Target, an SCP2 domain-containing protein from bacteria: MSELTARDVIMRMPEAFQPDKAQGVNATIQYSLTGEGGGDWYIVIAEGTCSVHEGRAEKADVTLTMDARDFVDIATGKLDAMKAFMSGKLKVSGNMMLATRLTSFFRMG

Starting nanobody, numbered sequentially: QVQLQESGGGLVQAGGSLRLSCAASGSLSSFYFWTWYRQAPGKQREWVATMSSDDPPLYASSVEGRFTLSRDNAKNTVYLQMNSLKPEDTAVYYCNLQQGGTQYWGQGTQVTVSS

Predicted structure:
Amino acid sequence: MSELTARDVIMRMPEAFQPDKAQGVNATIQYSLTGEGGGDWYIVIAEGTCSVHEGRAEKADVTLTMDARDFVDIATGKLDAMKAFMSGKLKVSGNMMLATRLTSFFRMG
Amino acid sequence: QVQLQESGGGLVQAGGSLRLSCAASGSLSSFYFWTWYRQAPGKQREWVATMSSDDPPLYASSVEGRFTLSRDNAKNTVYLQMNSLKPEDTAVYYCNLQQGGTQYWGQGTQVTVSS
């Protein structure tokens, strides 16, 4: 099995999206991933759909900043998202409540 | 199964203090997070403060320096000491416990700060 990259994970997020878990959510989520394999992507959740876009959004409801490898570890269950936040590995700007719900919107794996 | 009961809310004048309590009944795991959120009328619920079983508290910038989160492990209770209260602190305050991938919520306690 080849190693997952941050790009692999984020580009697959629309396929993993669970509309029933995100009912009523209309939000733009900016990912600012640092380090090797990093970059900027944003996710738009609207009307039960999810799309991914490369680059920086004009306006984001929440911005998540972390090392790209930590992002992959969170997405694969190797690192708890709240523990990452408490330790400073995950920085959150904006809607913190939305940020705590994000992992529930997407199927793990 | 964990149930949470908040208490300590009420009416207070600006500049005053209140201490909120949140008591957990049931089994706490070895690693958990206590969080307070608040929701003012017509606004989205916002994060106030969090502590873990192992980590010191973190606070939202709007309350840092005025609010203090602490716990009494013998009573499975977390406290939010709120000093120098402002009218904009008026909200229903909700206790949240997260352990084992599950979140538990209290029913909330009203805090009203009059000018």

All structures and binding outcomes here are computed predictions, with no measurements behind them.

## Design 1

Do T to M at position 50 (CDR2) and Q to S at position 98 (CDR3) make the association less stable?

Yes, the predicted association is less stable. Binder T50 packs against the target's helical M86, and Q98 grazes target M82. The variant has no reliable pose, and neither mutation can be singled out.

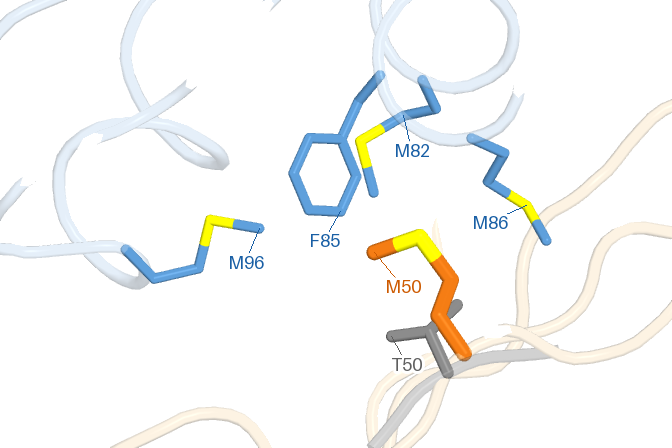
T to M at position 50 near target M82, F85, M86 and M96, with the old side chain gray, the new orange and target residues blue. Dashes in these pictures mark polar contacts in a single prediction; a bond that most other predictions lack is treated as absent in the text.

## Design 2

True or false: with F to H at position 33 (CDR1), the nanobody binds less tightly than the working design.

True, it is predicted to bind less tightly. Binder F33 lies against target M82, K83 and M86. The smaller, more polar histidine yields no dependable pose, perhaps because hydrophobic contact is lost without compensation.

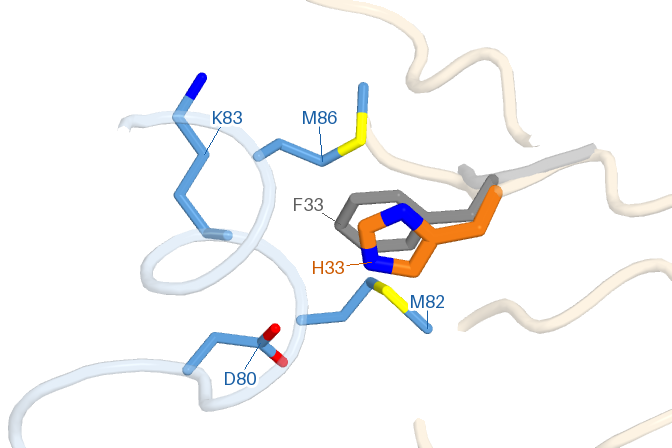
F to H at position 33, overlaid on the earlier pose, near target D80, M82, K83 and M86.

## Design 3

Does pairing F to Y at position 33 with D to W at position 54 (CDR2) raise, lower or preserve binding?

It lowers predicted binding. Tyrosine adds a hydroxyl to the ring beside the target's methionines, while tryptophan removes a negative charge near target K83. With the pose uncertain, either could be responsible.

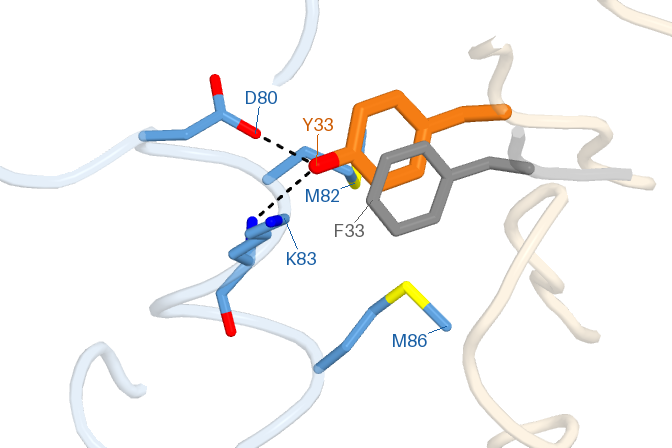
F to Y at position 33 near target D80, M82, K83 and M86.

## Design 4

My colleague thinks F to H at position 33 plus G to Q at position 101 (CDR3) binds more poorly than the working design. Is that so?

No, it is predicted to bind more strongly and becomes the working design. Binder H33 gives up target M86, keeps M82 and K83, and hydrogen-bonds to D80 in a target loop. Where glycine made no steady contact, Q101 hydrogen-bonds to the backbone of target T103 and F106. Binder F31 also gains contact with target D80, and binder D54 forms a salt bridge with target K83. Since histidine alone fares worse, glutamine makes the difference in this background, probably by adding an anchor.

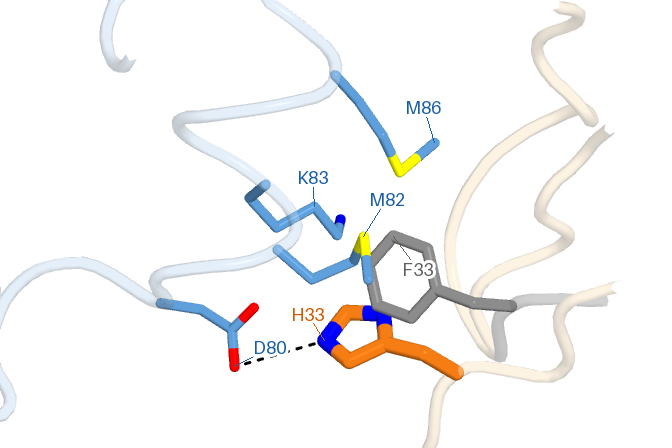
F to H at position 33 near target D80, M82, K83 and M86.

## Design 5

Would dropping D to F at position 54 from the panel mean missing a better binder?

No, predicted binding declines sharply. Phenylalanine cannot replace binder D54's salt bridge to target K83, and no credible pose emerges. That charge pairing appears important.

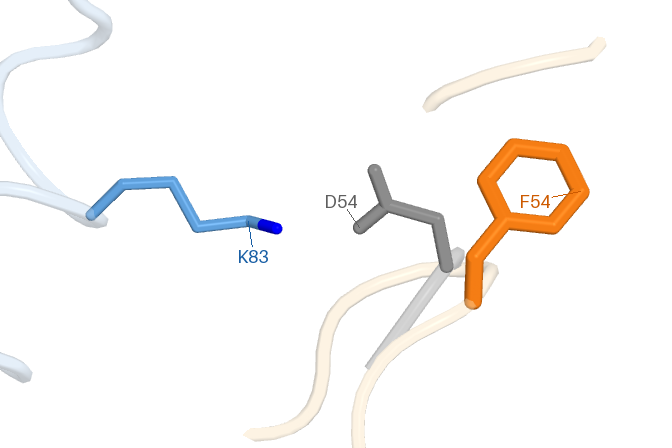
D to F at position 54, overlaid on the earlier pose, near target K83.

## Design 6

Do D to S at position 54 and P to T at position 57 (CDR2) destabilize the association?

Yes, the modelled association is far less stable, with no settled pose. Binder P57 has no steady contact to lose, so the missing salt bridge to target K83 is the likelier cause, though it is not isolated.

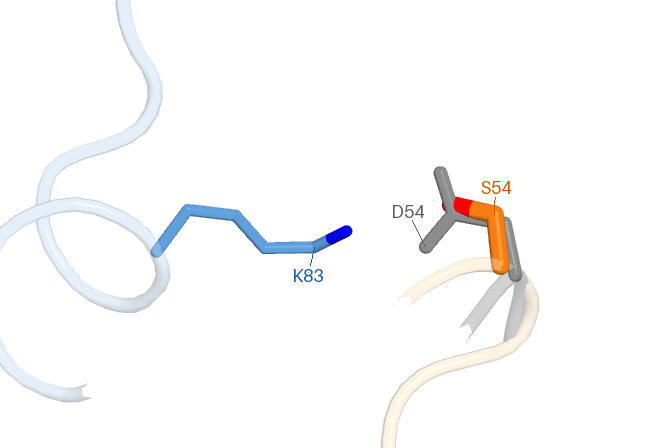
D to S at position 54, overlaid on the earlier pose, near target K83.

## Design 7

True or false: S to H at position 52 with L to A at position 58, both in CDR2, binds less tightly than the working design.

True, by a wide predicted margin. Binder S52 brushes target K83 and M86, and L58 rests on M86. The pose becomes unreliable; histidine may crowd the site, but the effect of shortening leucine cannot be separated.

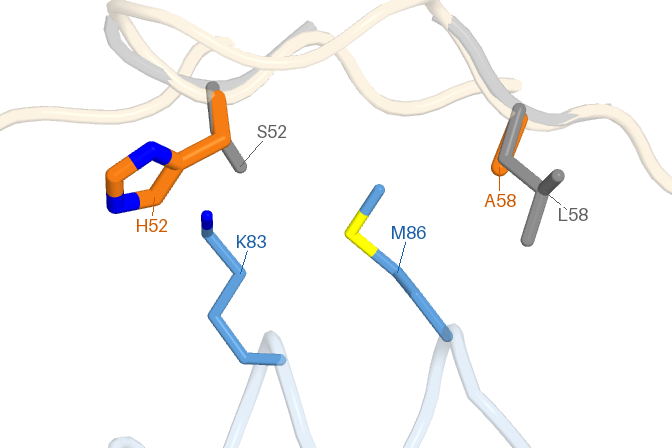
S to H at position 52 and L to A at position 58, overlaid on the earlier pose, near target K83 and M86.

## Design 8

Does combining S to L at position 52 with Q to K at position 98 raise, lower or preserve binding?

It greatly lowers predicted binding. Both original residues only skim the target, S52 at its K83 and M86, and Q98 at its M82. One mutation adds bulk, the other positive charge, and together they leave no convincing pose.

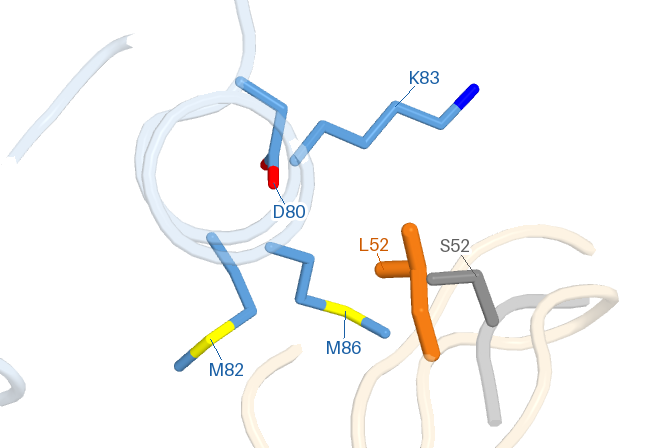
S to L at position 52 near target D80, M82, K83 and M86.

## Design 9

Is my colleague right that S to L at position 52 alone binds more poorly than the working design?

Yes, predicted binding is much poorer, and the pose is unresolved. Serine's light contact with target K83 and M86 may reflect a tight space that cannot take leucine, which would fit the histidine result too.

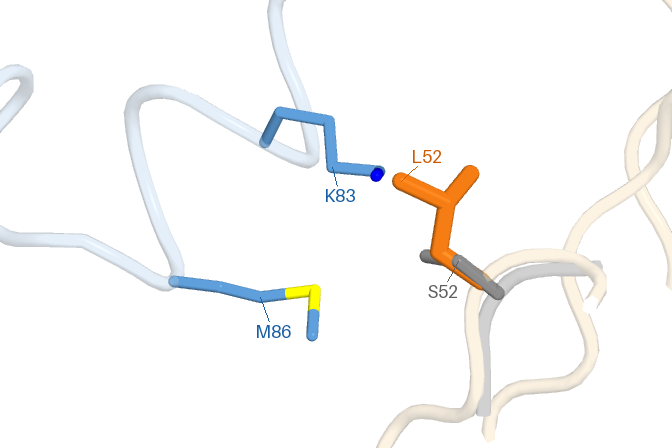
S to L at position 52, overlaid on the earlier pose, near target K83 and M86.

## Design 10

I'm tempted to drop Q to K at position 98 alone. Would I miss a better binder?

No, expected binding falls steeply, with no trustworthy pose. The slight contact of binder Q98 with target M82 does not explain this, although a charge beside methionine may be costly.

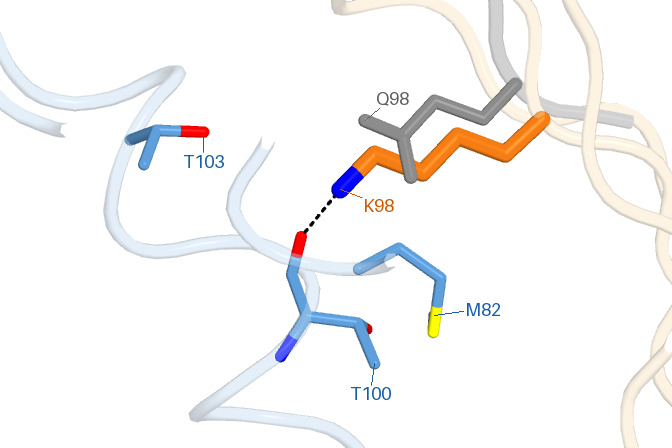
Q to K at position 98 near target M82, T100 and T103.

## Design 11

Do L to G at position 58 and Q to L at position 101 make the association less stable?

Yes, far less stable in the prediction. Glycine removes the side chain resting on target M86, and leucine cannot make glutamine's hydrogen bonds to the backbone of target T103 and F106. The pose is uncertain, and either loss could matter.

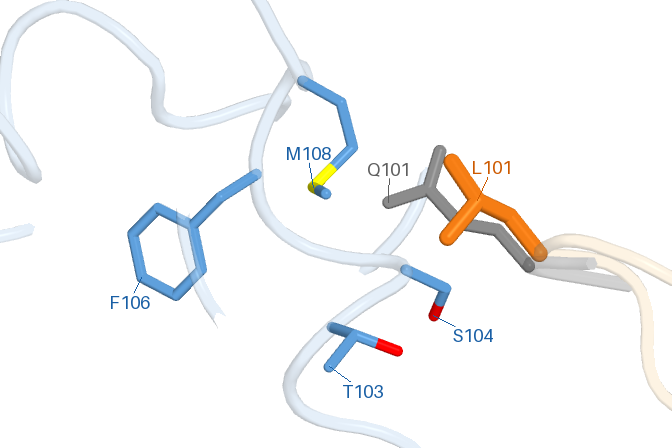
Q to L at position 101, overlaid on the earlier pose, near target T103, S104, F106 and M108.

## Design 12

True or false: F to I at position 31 (CDR1) with L to I at position 58 binds less tightly than the working design.

True, predicted binding is weaker. Binder I58 still meets target M86, but I31 loses phenylalanine's contacts with target D80 and K83. This suggests, without isolating it, that position 31 needs the ring's reach.

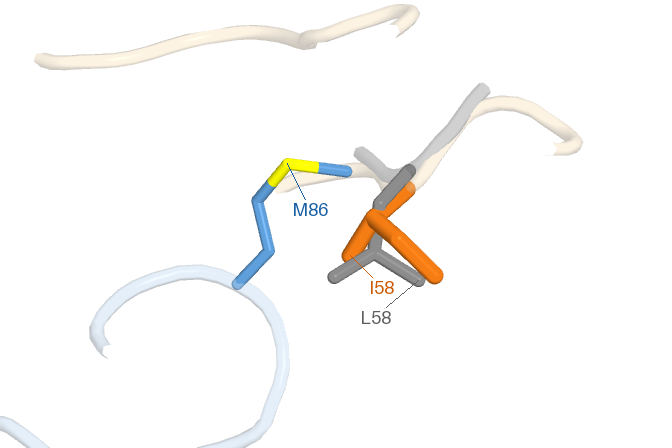
L to I at position 58 near target M86.

## Design 13

Does P to T at position 56 (CDR2) with Q to L at position 101 raise, lower or preserve binding?

It lowers computed binding substantially, leaving no firm pose. Binder P56 makes no steady contact, so suspicion falls on losing Q101's hydrogen bonds to the target backbone, a loss shared with design 11.

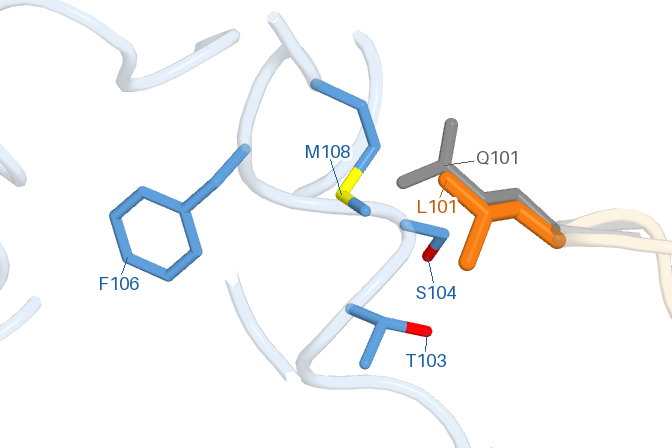
Q to L at position 101, overlaid on the earlier pose, near target T103, S104, F106 and M108.

## Design 14

My colleague expects H to I at position 33 to bind more poorly than the working design. Do you agree?

Yes, it is predicted to bind far more poorly, and no clear pose is found. Isoleucine lacks both histidine's hydrogen bond to target D80 and its flat ring against target M82 and K83; either may be needed.

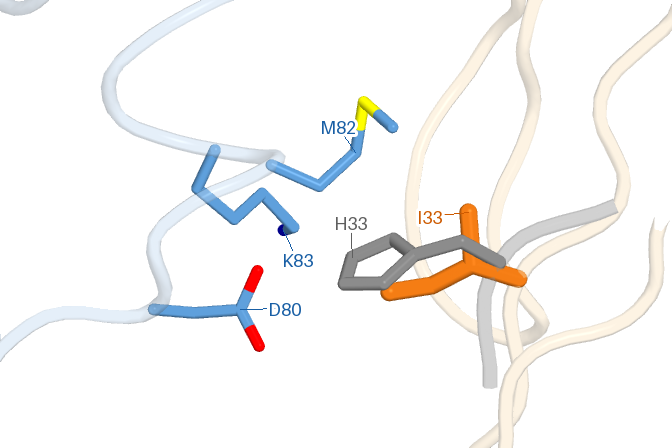
H to I at position 33, overlaid on the earlier pose, near target D80, M82 and K83.

## Design 15

Would dropping the variant with P to T at position 57 and L to G at position 58 mean missing a better binder?

Yes, keep it: predicted binding is far better, and it becomes the working design. Binder T57 and G58 only brush target M86, where L58 used to pack. Target K83 gains contact with binder P56, while losing binder H33 and its salt bridge with binder D55.

These contacts do not readily explain the gain; a more flexible CDR2 may settle more favorably. Neither mutation is isolated, but their earlier losses now point toward their partners at positions 54 and 101.

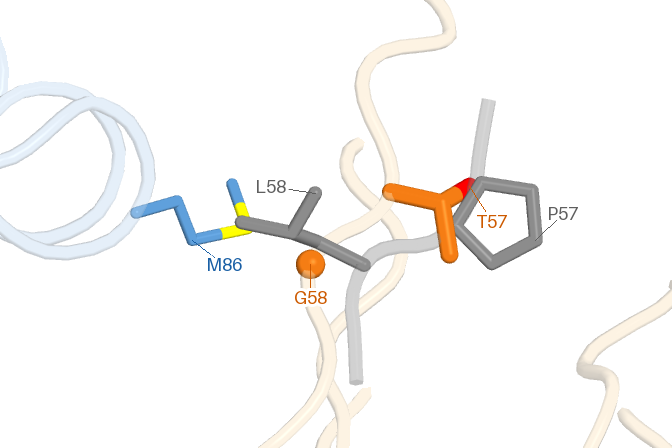
P to T at position 57 and L to G at position 58 near target M86.

## Design 16

Does P to T at position 56 alone make the association less stable?

No, the predicted association becomes more stable, and this is the new working design. Threonine lies against target K83 as proline did. Binder H33 regains K83, while binder Q101 loses some packing against target T103. Removing another proline may let the loop fit better.

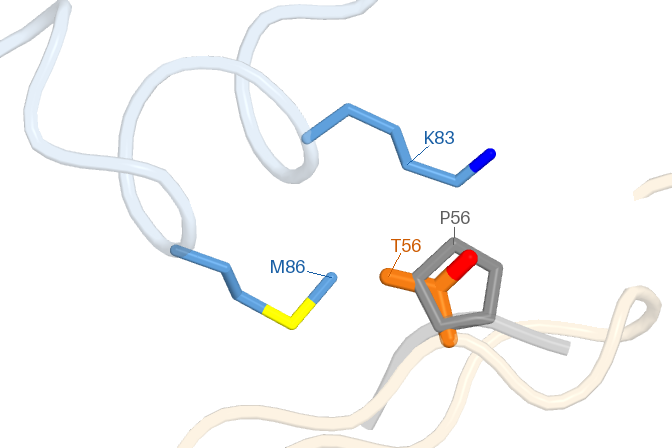
P to T at position 56 near target K83 and M86.

## Design 17

True or false: S to R at position 52 with G to E at position 58 binds less tightly than the working design.

True, it is predicted to bind much less tightly, with no reliable pose. Two small residues skimming target M86 become large and charged, and arginine may also repel target K83. Their separate effects are unknown.

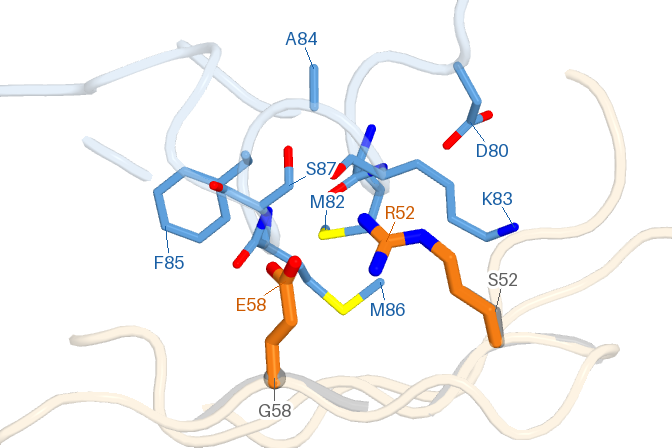
S to R at position 52 and G to E at position 58, overlaid on the earlier pose, near target D80, M82, K83 and M86.

## What the target wants

Design 16 is the best overall, with a confidently modelled interface and far better predicted binding than the start.

Its sequence: QVQLQESGGGLVQAGGSLRLSCAASGSLSSFYHWTWYRQAPGKQREWVATMSSDDTTGYASSVEGRFTLSRDNAKNTVYLQMNSLKPEDTAVYYCNLQQGQTQYWGQGTQVTVSS

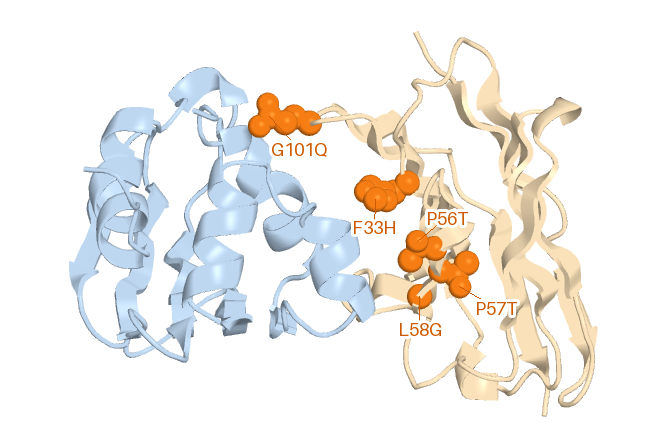
The final complex, with the target pale blue, the binder pale orange and side chains that differ from the start as orange spheres.

The predictions favor polar anchors around a hydrophobic patch. Binder H33 hydrogen-bonds to target D80, paying off alongside binder Q101, which bonds to the backbone of target T103. Binder D54 supplies a negative charge for target K83, and binder Q103 hydrogen-bonds to target T100.

Packing comes from binder F31 on target D80, binder T50 on target M82 and M86, and binder W47 on target F85. Framework Y37, R45 and W105 cover target M97, though no design tests these framework contacts.

In CDR2, the predictions favor a small S52 and the run of T56, T57 and G58 in place of two prolines and a leucine. They disfavor bulk at binder position 52, loss of the charge at 54, lysine at 98, isoleucine at 33 and, less certainly, isoleucine at 31 or leucine at 101.